The target is a DUF4354 domain-containing protein from Pseudomonas.

Target sequence: MNFSSIIASITLSCITFTAHAKSLDHVIVVSTQKSAGTMSVGEKSAYTQSFEISLGNLKGRELDLAGYCLKAYGAEGKEYKLNTVDEVLTVGKLKVGAPVQGMAVFSSVDPGVHKPLMIKLSGVCK

Starting nanobody, numbered sequentially along the chain: QVQLQESGGGLVQAGGSLRLSCTVSGRTSDNYALGWFRQAAGKGREFVAAMSWSSGITYHTDSVKGRFTISKDSAKNTMYLQMNSLKPEDTAVYYCAHGRRLRFYFSENHYANWGQGTQVTVSS

In silico complex, binder last:
Amino acid sequence: MNFSSIIASITLSCITFTAHAKSLDHVIVVSTQKSAGTMSVGEKSAYTQSFEISLGNLKGRELDLAGYCLKAYGAEGKEYKLNTVDEVLTVGKLKVGAPVQGMAVFSSVDPGVHKPLMIKLSGVCK
Amino acid sequence: QVQLQESGGGLVQAGGSLRLSCTVSGRTSDNYALGWFRQAAGKGREFVAAMSWSSGITYHTDSVKGRFTISKDSAKNTMYLQMNSLKPEDTAVYYCAHGRRLRFYFSENHYANWGQGTQVTVSS
Repeated sequence: MNFSSIIASITLSCITFTAHAKSLDHVIVVSTQKSAGTMSVGEKSAYTQSFEISLGNLKGRELDLAGYCLKAYGAEGKEYKLNTVDEVLTVGKLKVGAPVQGMAVFSSVDPGVHKPLMIKLSGVCK
Repeated sequence: QVQLQESGGGLVQAGGSLRLSCTVSGRTSDNYALGWFRQAAGKGREFVAAMSWSSGITYHTDSVKGRFTISKDSAKNTMYLQMNSLKPEDTAVYYCAHGRRLRFYFSENHYANWGQGTQVTVSS
């Protein structure tokens, strides 16, 4: 393998990746664990966990929340389902220095949903 | 206007059972939620269980999991709370509440209509 060939191939490709990385680094998500429970439909059930969520915009342009969604993750990249969320967290503008606060509920058959490794705001909601 | 009537409360020994009923009257959509809340003396009202009337999805708080079961009889427009293995800590006034869809099922602020309450007392 030759370092010269690898470097030449990478330089053109790297230019195309720079625009994606900056969209949400100025947004802070603070979560506080609240109530644990269960949900059931027929014979199927899942764990539920509610959180109080605060969203803050630290700098730059205001963020239109309608284009974003909360996501919760556990070990091995396991994503927990957002079951319900307060409207204040889903619509309107998140202005710099004007945080919003509301409730969110995540669900999973995995009890790890009670203590996710991370809750974040995402622009990829489907 | 939706109206709610609870019944089935009473005095029971620890380990006993009661079934609460909540009868719904008045016009409502097909897609609504009913919840059970309770309030012990000197405390705030807390969530117990809820259901979506149309989909049959149910929720229970962890402190009643495995002991309380929420159900309905659609012909009677009645929701039930079957309470088994009752503990003194379950002593409270139990309220039925009606709201739009099962949004924020644990928050009393999202329920628009409330019953008058029924007392449950669990003696040790």

All structures and binding outcomes here are computed predictions, not laboratory measurements.

What happens if the binder takes two swaps, tyrosine 59 to histidine in CDR2 and tyrosine 105 to lysine in CDR3? Tyr59 rests on the target's Met39 and Thr48 and hydrogen-bonds to its Asn83, while Tyr105 hydrogen-bonds to that same Thr48. The calculation strongly disfavors this design and finds no reliable pose. One or both tyrosines probably help seat the binder.

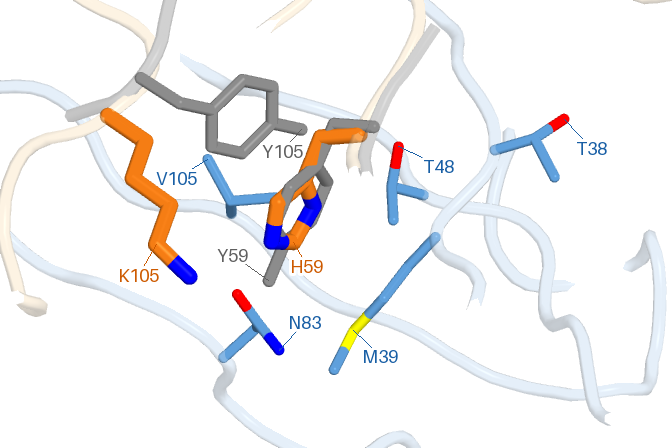
Tyrosine 59 to histidine and tyrosine 105 to lysine, with old side chains gray, new ones orange and target residues, including Met39, Thr48 and Asn83, blue. The close-ups each come from a single predicted structure, whose polar contacts are dashed; some don't hold up in repeat predictions, and the text doesn't count them.

How about arginine 103 to tryptophan with phenylalanine 106 to arginine, both in CDR3? Arg103 grazes the target from Thr84 to Glu87, and Phe106 lies against target Ser50, Met103 and Val105. The design ranks far worse. Its placement is uncertain, plausibly because a charge now faces a largely nonpolar patch.

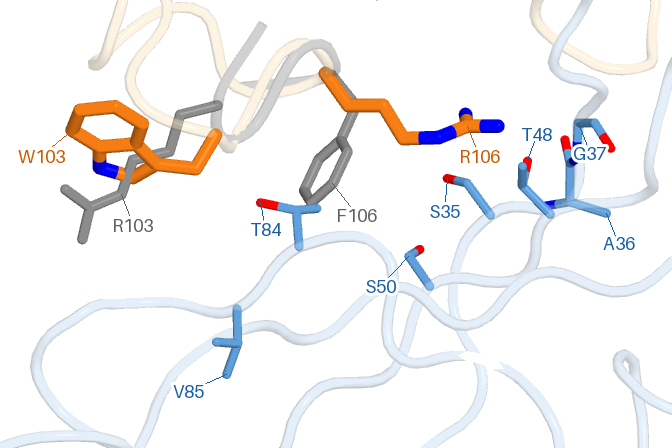
Arginine 103 to tryptophan and phenylalanine 106 to arginine, overlaid on the earlier pose near target Ser50, Thr84 and Val85.

What if CDR3 gets smaller residues, tyrosine 105 to serine and phenylalanine 106 to glycine? The tyrosine bonds to target Thr48, and the phenylalanine covers the target's Met103 patch. This comes out far behind in the prediction, with no dependable docking. Losing both rings likely removes much of the contact surface, and glycine may loosen the loop.

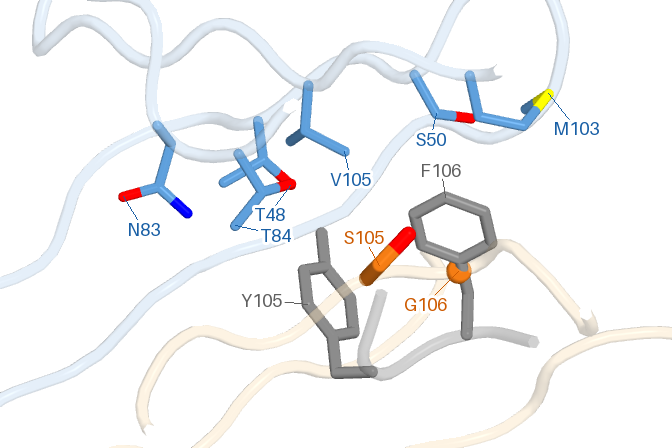
Tyrosine 105 to serine and phenylalanine 106 to glycine, beside target Thr48, Met103 and Val105.

How does the binder fare with tyrosine 59 to phenylalanine and arginine 103 to asparagine? Tyr59 offers target Asn83 a hydrogen bond, while Arg103 only brushes the surface. The pair ranks worse, and no clear pose emerges. The missing hydroxyl or the shorter reach at 103 could be responsible.

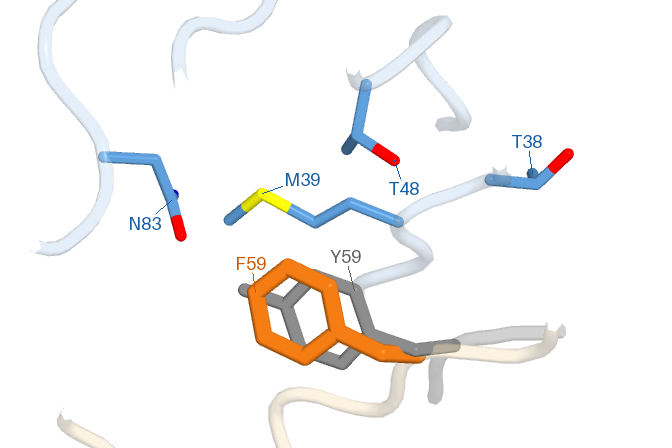
Tyrosine 59 to phenylalanine, near target Met39, Thr48 and Asn83.

What comes of phenylalanine 104 to proline and tyrosine 105 to proline? In CDR3, Phe104 leans on target Val85 and Asp86, and Tyr105 bonds to target Thr48. The design is disfavored by the calculation, which cannot place it with confidence. Prolines remove both aromatic rings and restrict the backbone, so packing and loop shape may both suffer.

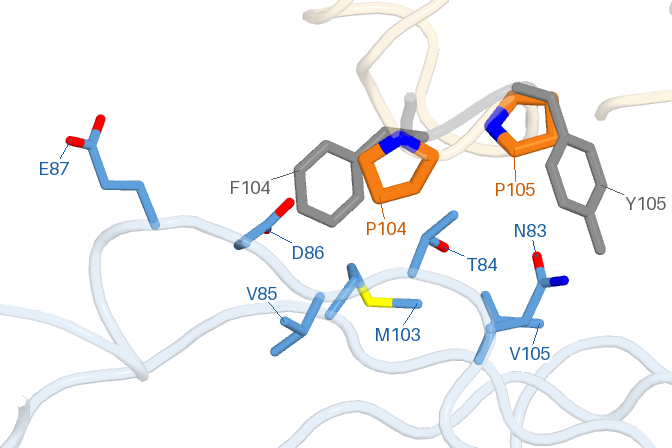
Phenylalanine 104 to proline and tyrosine 105 to proline, near target Val85 and Asp86.

Still working from the starting nanobody, what do arginine 100 to glutamate and arginine 103 to lysine do in CDR3? Arg100 has no lasting target contact, and Arg103 skims target Thr84 through Glu87. This design comes out ahead and becomes the best design so far. Lys103 now settles against target Thr84, while Glu100 stays off the interface. The slimmer lysine may fit better, though the loop's reduced positive charge could also contribute.

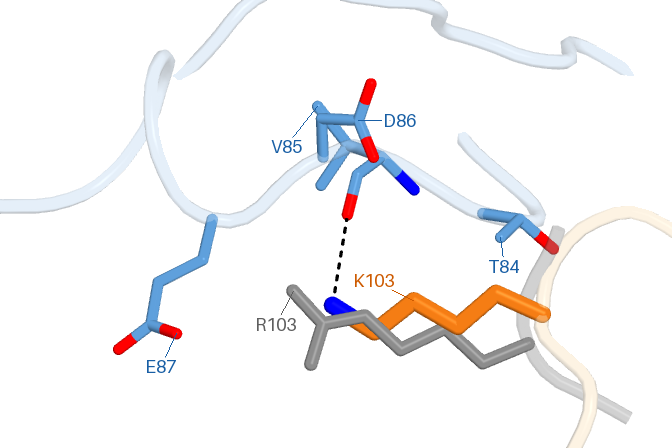
Arginine 103 to lysine, alongside target Thr84 through Glu87.

What about serine 52 to arginine in CDR2 and serine 107 to leucine in CDR3? Neither serine touches the target consistently. The calculation favors the pair, and both swaps are carried forward. Leu107 just reaches target Met103, and Arg52 finds no steady partner. Leucine may extend the nonpolar contact, but so light a touch explains little.

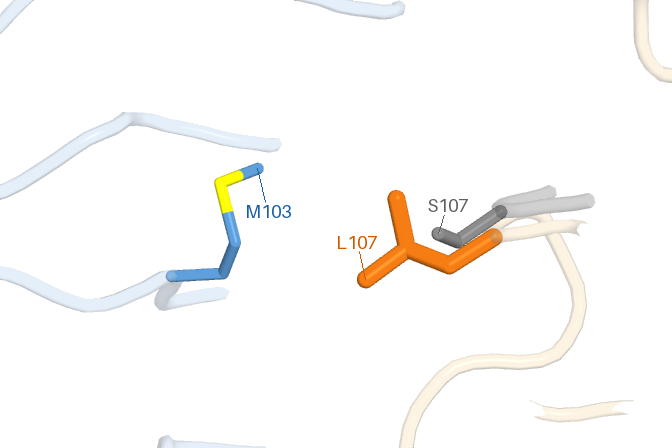
Serine 107 to leucine, near target Met103.

How do phenylalanine 104 to glutamine and phenylalanine 106 to methionine compare with that design? By now Phe104 spans target Thr84, Val85, Asp86, Met103 and Val105, and Phe106 meets the last two and target Ser50. The result ranks far worse and lacks a trustworthy pose. Flexible chains, one of them polar, seem poor substitutes for two flat rings on this surface.

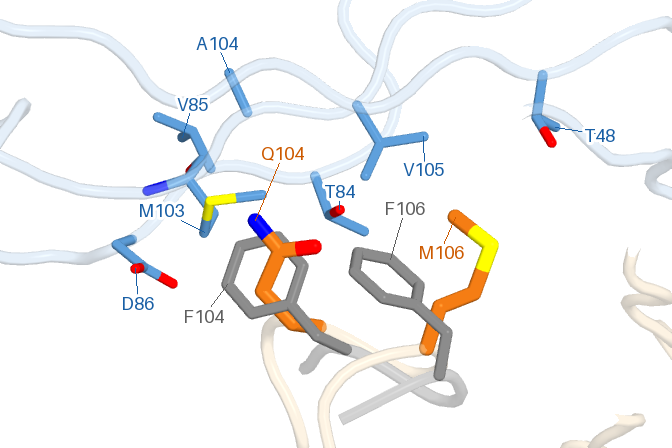
Phenylalanine 104 to glutamine and phenylalanine 106 to methionine, near target Val85, Met103 and Val105.

What follows from serine 55 to arginine and tyrosine 59 to glutamate in CDR2? Ser55 grazes target Val41, and Tyr59 at this stage rests on target Met39. The design comes out behind. Both new residues keep those contacts, and the binder's Ile57 also reaches Met39, so the contacts alone do not explain the drop. A carboxylate may suit methionine less well than a ring does.

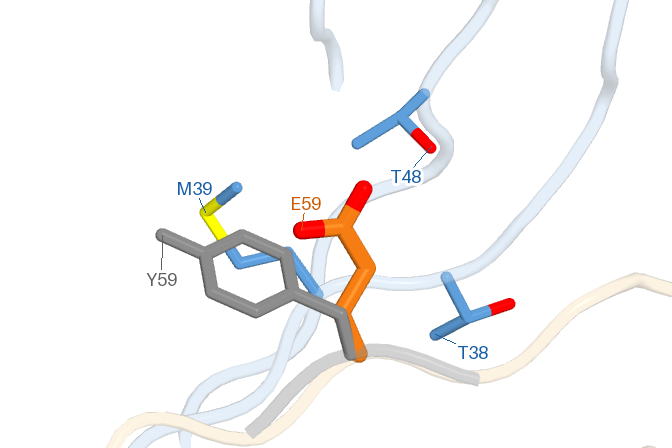
Tyrosine 59 to glutamate, beside target Thr38, Met39 and Thr48.

Where do tyrosine 32 to phenylalanine in CDR1 and glycine 99 to alanine in CDR3 lead? Neither original residue keeps contact with the target. The design ranks better and is now the best design so far. The new residues also stay off the target, but binder Phe104 gains contact with target Ala104, and binder Phe106 with target Ser35. The effect is probably indirect, perhaps through better support for CDR3.

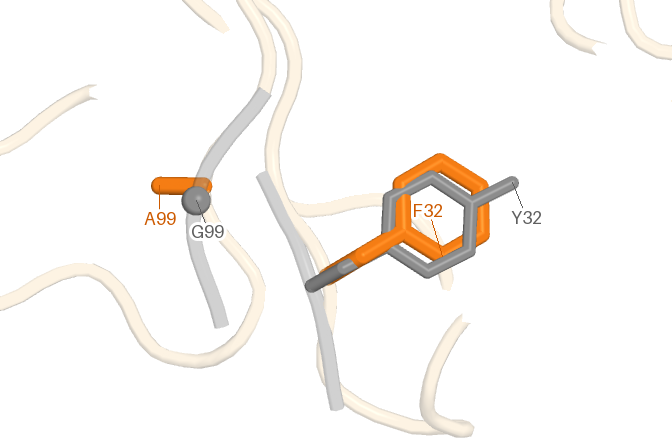
Tyrosine 32 to phenylalanine and glycine 99 to alanine, with no target residue close enough to draw.

What is the effect of aspartate 30 to serine in CDR1 and asparagine 109 to serine in CDR3? Neither position has a regular partner on the target. The prediction is about level, so the swaps are not kept. The serines add no contacts, and binder Phe104 loses its touch on target Ala104, which suggests that this contact is not decisive.

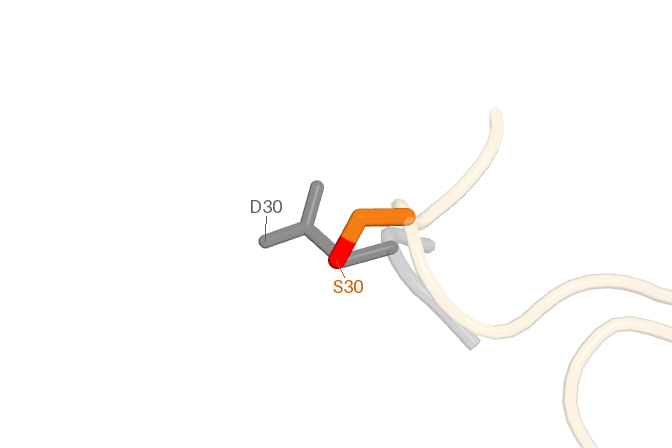
Aspartate 30 to serine, with no target residue close enough to draw.

And if asparagine 109 to serine is paired with serine 54 to arginine in CDR2? Ser54 likewise has no stable target contact. The design ranks about the same and is set aside. Neither replacement engages the target, so the added charge probably faces solvent.

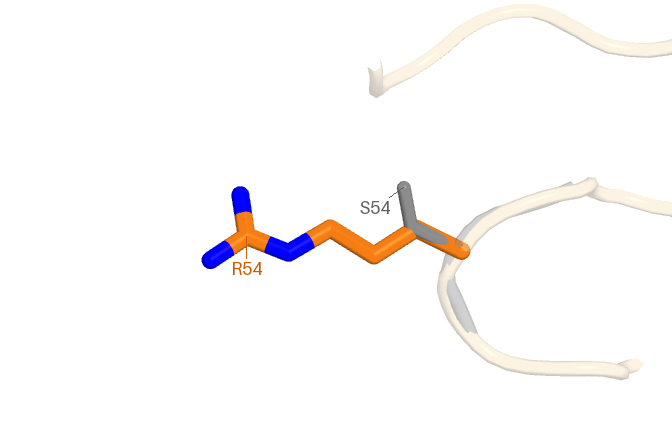
Serine 54 to arginine, with no target residue within drawing range.

What about combining aspartate 30 to serine with serine 54 to arginine, both outside the contact surface? The calculation shows no real preference, and the best design so far stands. Neither new residue finds a target partner, and these positions appear to tolerate a shift toward positive charge.

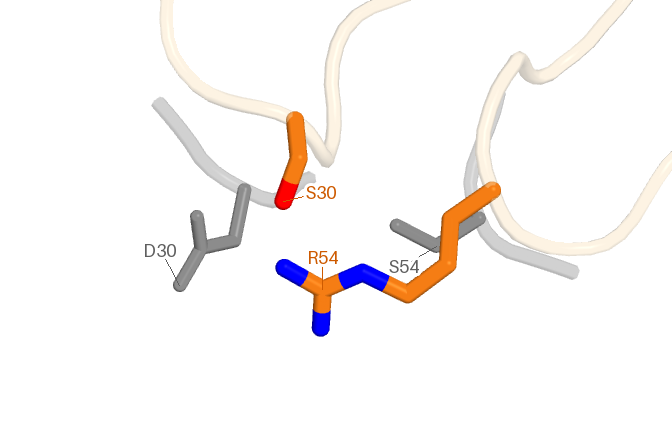
Aspartate 30 to serine and serine 54 to arginine, with no target residue near enough to show.

How do isoleucine 57 to threonine in CDR2 and asparagine 109 to aspartate play out? Ile57 sits against target Val41, while Asn109 has no steady contact. This design is strongly disfavored. Thr57 still meets Val41 and Asp109 stays clear, but binder Lys103 loses both target Thr84 and a hydrogen bond it had acquired to the target's Val85 backbone. Binder Phe104 also leaves target Ala104. Threonine may match valine poorly, or the new charge may disturb CDR3 where serine is tolerated; the pair cannot separate these ideas.

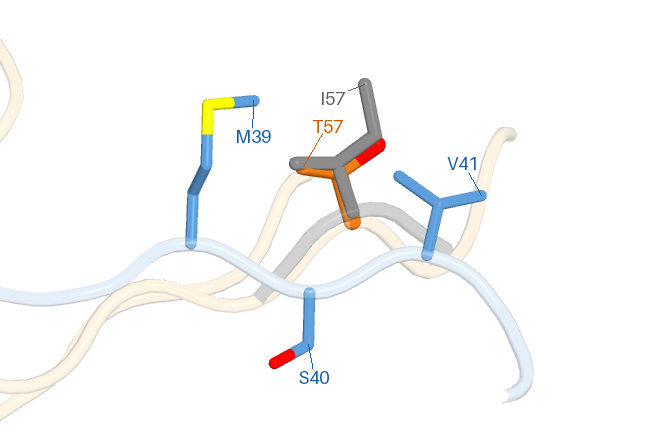
Isoleucine 57 to threonine, near target Met39, Ser40 and Val41.

What results from phenylalanine 104 to proline with leucine 107 to serine? Phe104 bridges two target stretches, Thr84 to Asp86 and Met103 to Val105, and Leu107 brushes target Met103. The design falls far behind in the prediction. Pro104 reaches only the first stretch, and Ser107 makes no lasting contact. Binder Lys103 loses its hold on target Thr84 and Val85, and binder Phe106 leaves target Ser35. New contacts appear, with binder Asp62 bonding to the target's Gly37 backbone, binder His110 bonding to target Asp86 and binder Tyr105 resting on target Val105, but they apparently cannot make up for the lost packing.

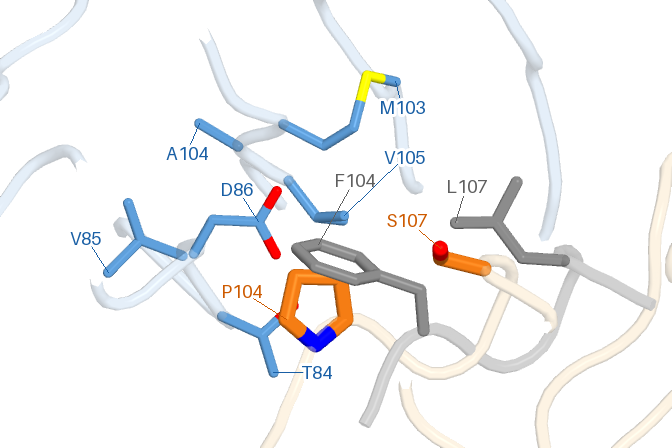
Phenylalanine 104 to proline and leucine 107 to serine, near target Thr84 to Asp86 and Met103 to Val105.

The best design overall ranks far better than the start. It carries tyrosine 32 to phenylalanine, serine 52 to arginine, glycine 99 to alanine, arginine 100 to glutamate, arginine 103 to lysine and serine 107 to leucine.

Its sequence is: QVQLQESGGGLVQAGGSLRLSCTVSGRTSDNFALGWFRQAAGKGREFVAAMRWSSGITYHTDSVKGRFTISKDSAKNTMYLQMNSLKPEDTAVYYCAHAERLKFYFLENHYANWGQGTQVTVSS

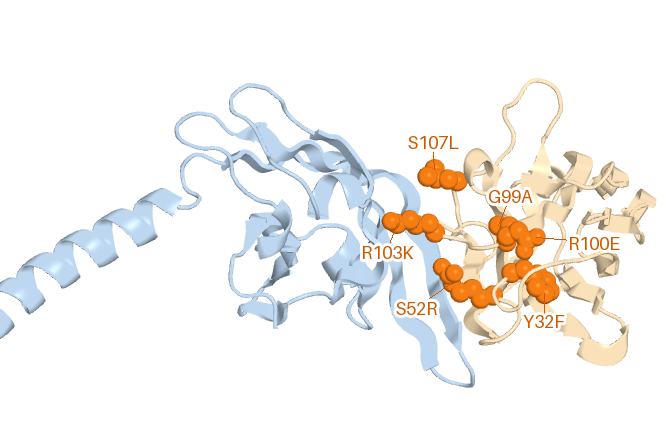
The whole final complex, with the target pale blue, the binder pale orange and side chains that differ from the start as orange spheres.

Against this target, the predictions favor an aromatic CDR3. The binder's Phe104 and Phe106 cover the patch around target Met103 and Val105, and its Tyr105 hydrogen-bonds to target Thr48. Beside them, a lysine at binder position 103 lies on target Thr84 and bonds to the backbone of target Val85.

The favored designs also pair backbone with backbone, binder Thr58 and His60 with target Ser40 and Thr38 respectively. Around that pairing, the binder keeps nonpolar Ile57 on target Val41, aromatic Tyr59 on target Met39 and Asp62 against target Ala36.

Every design that replaces binder residue 57, 59, 104, 105 or 106 ranks worse, although none tests a single swap alone. The predictions therefore argue against making these positions smaller, charged or proline. The predicted gains come from keeping that core and adjusting its edges and the loops behind it.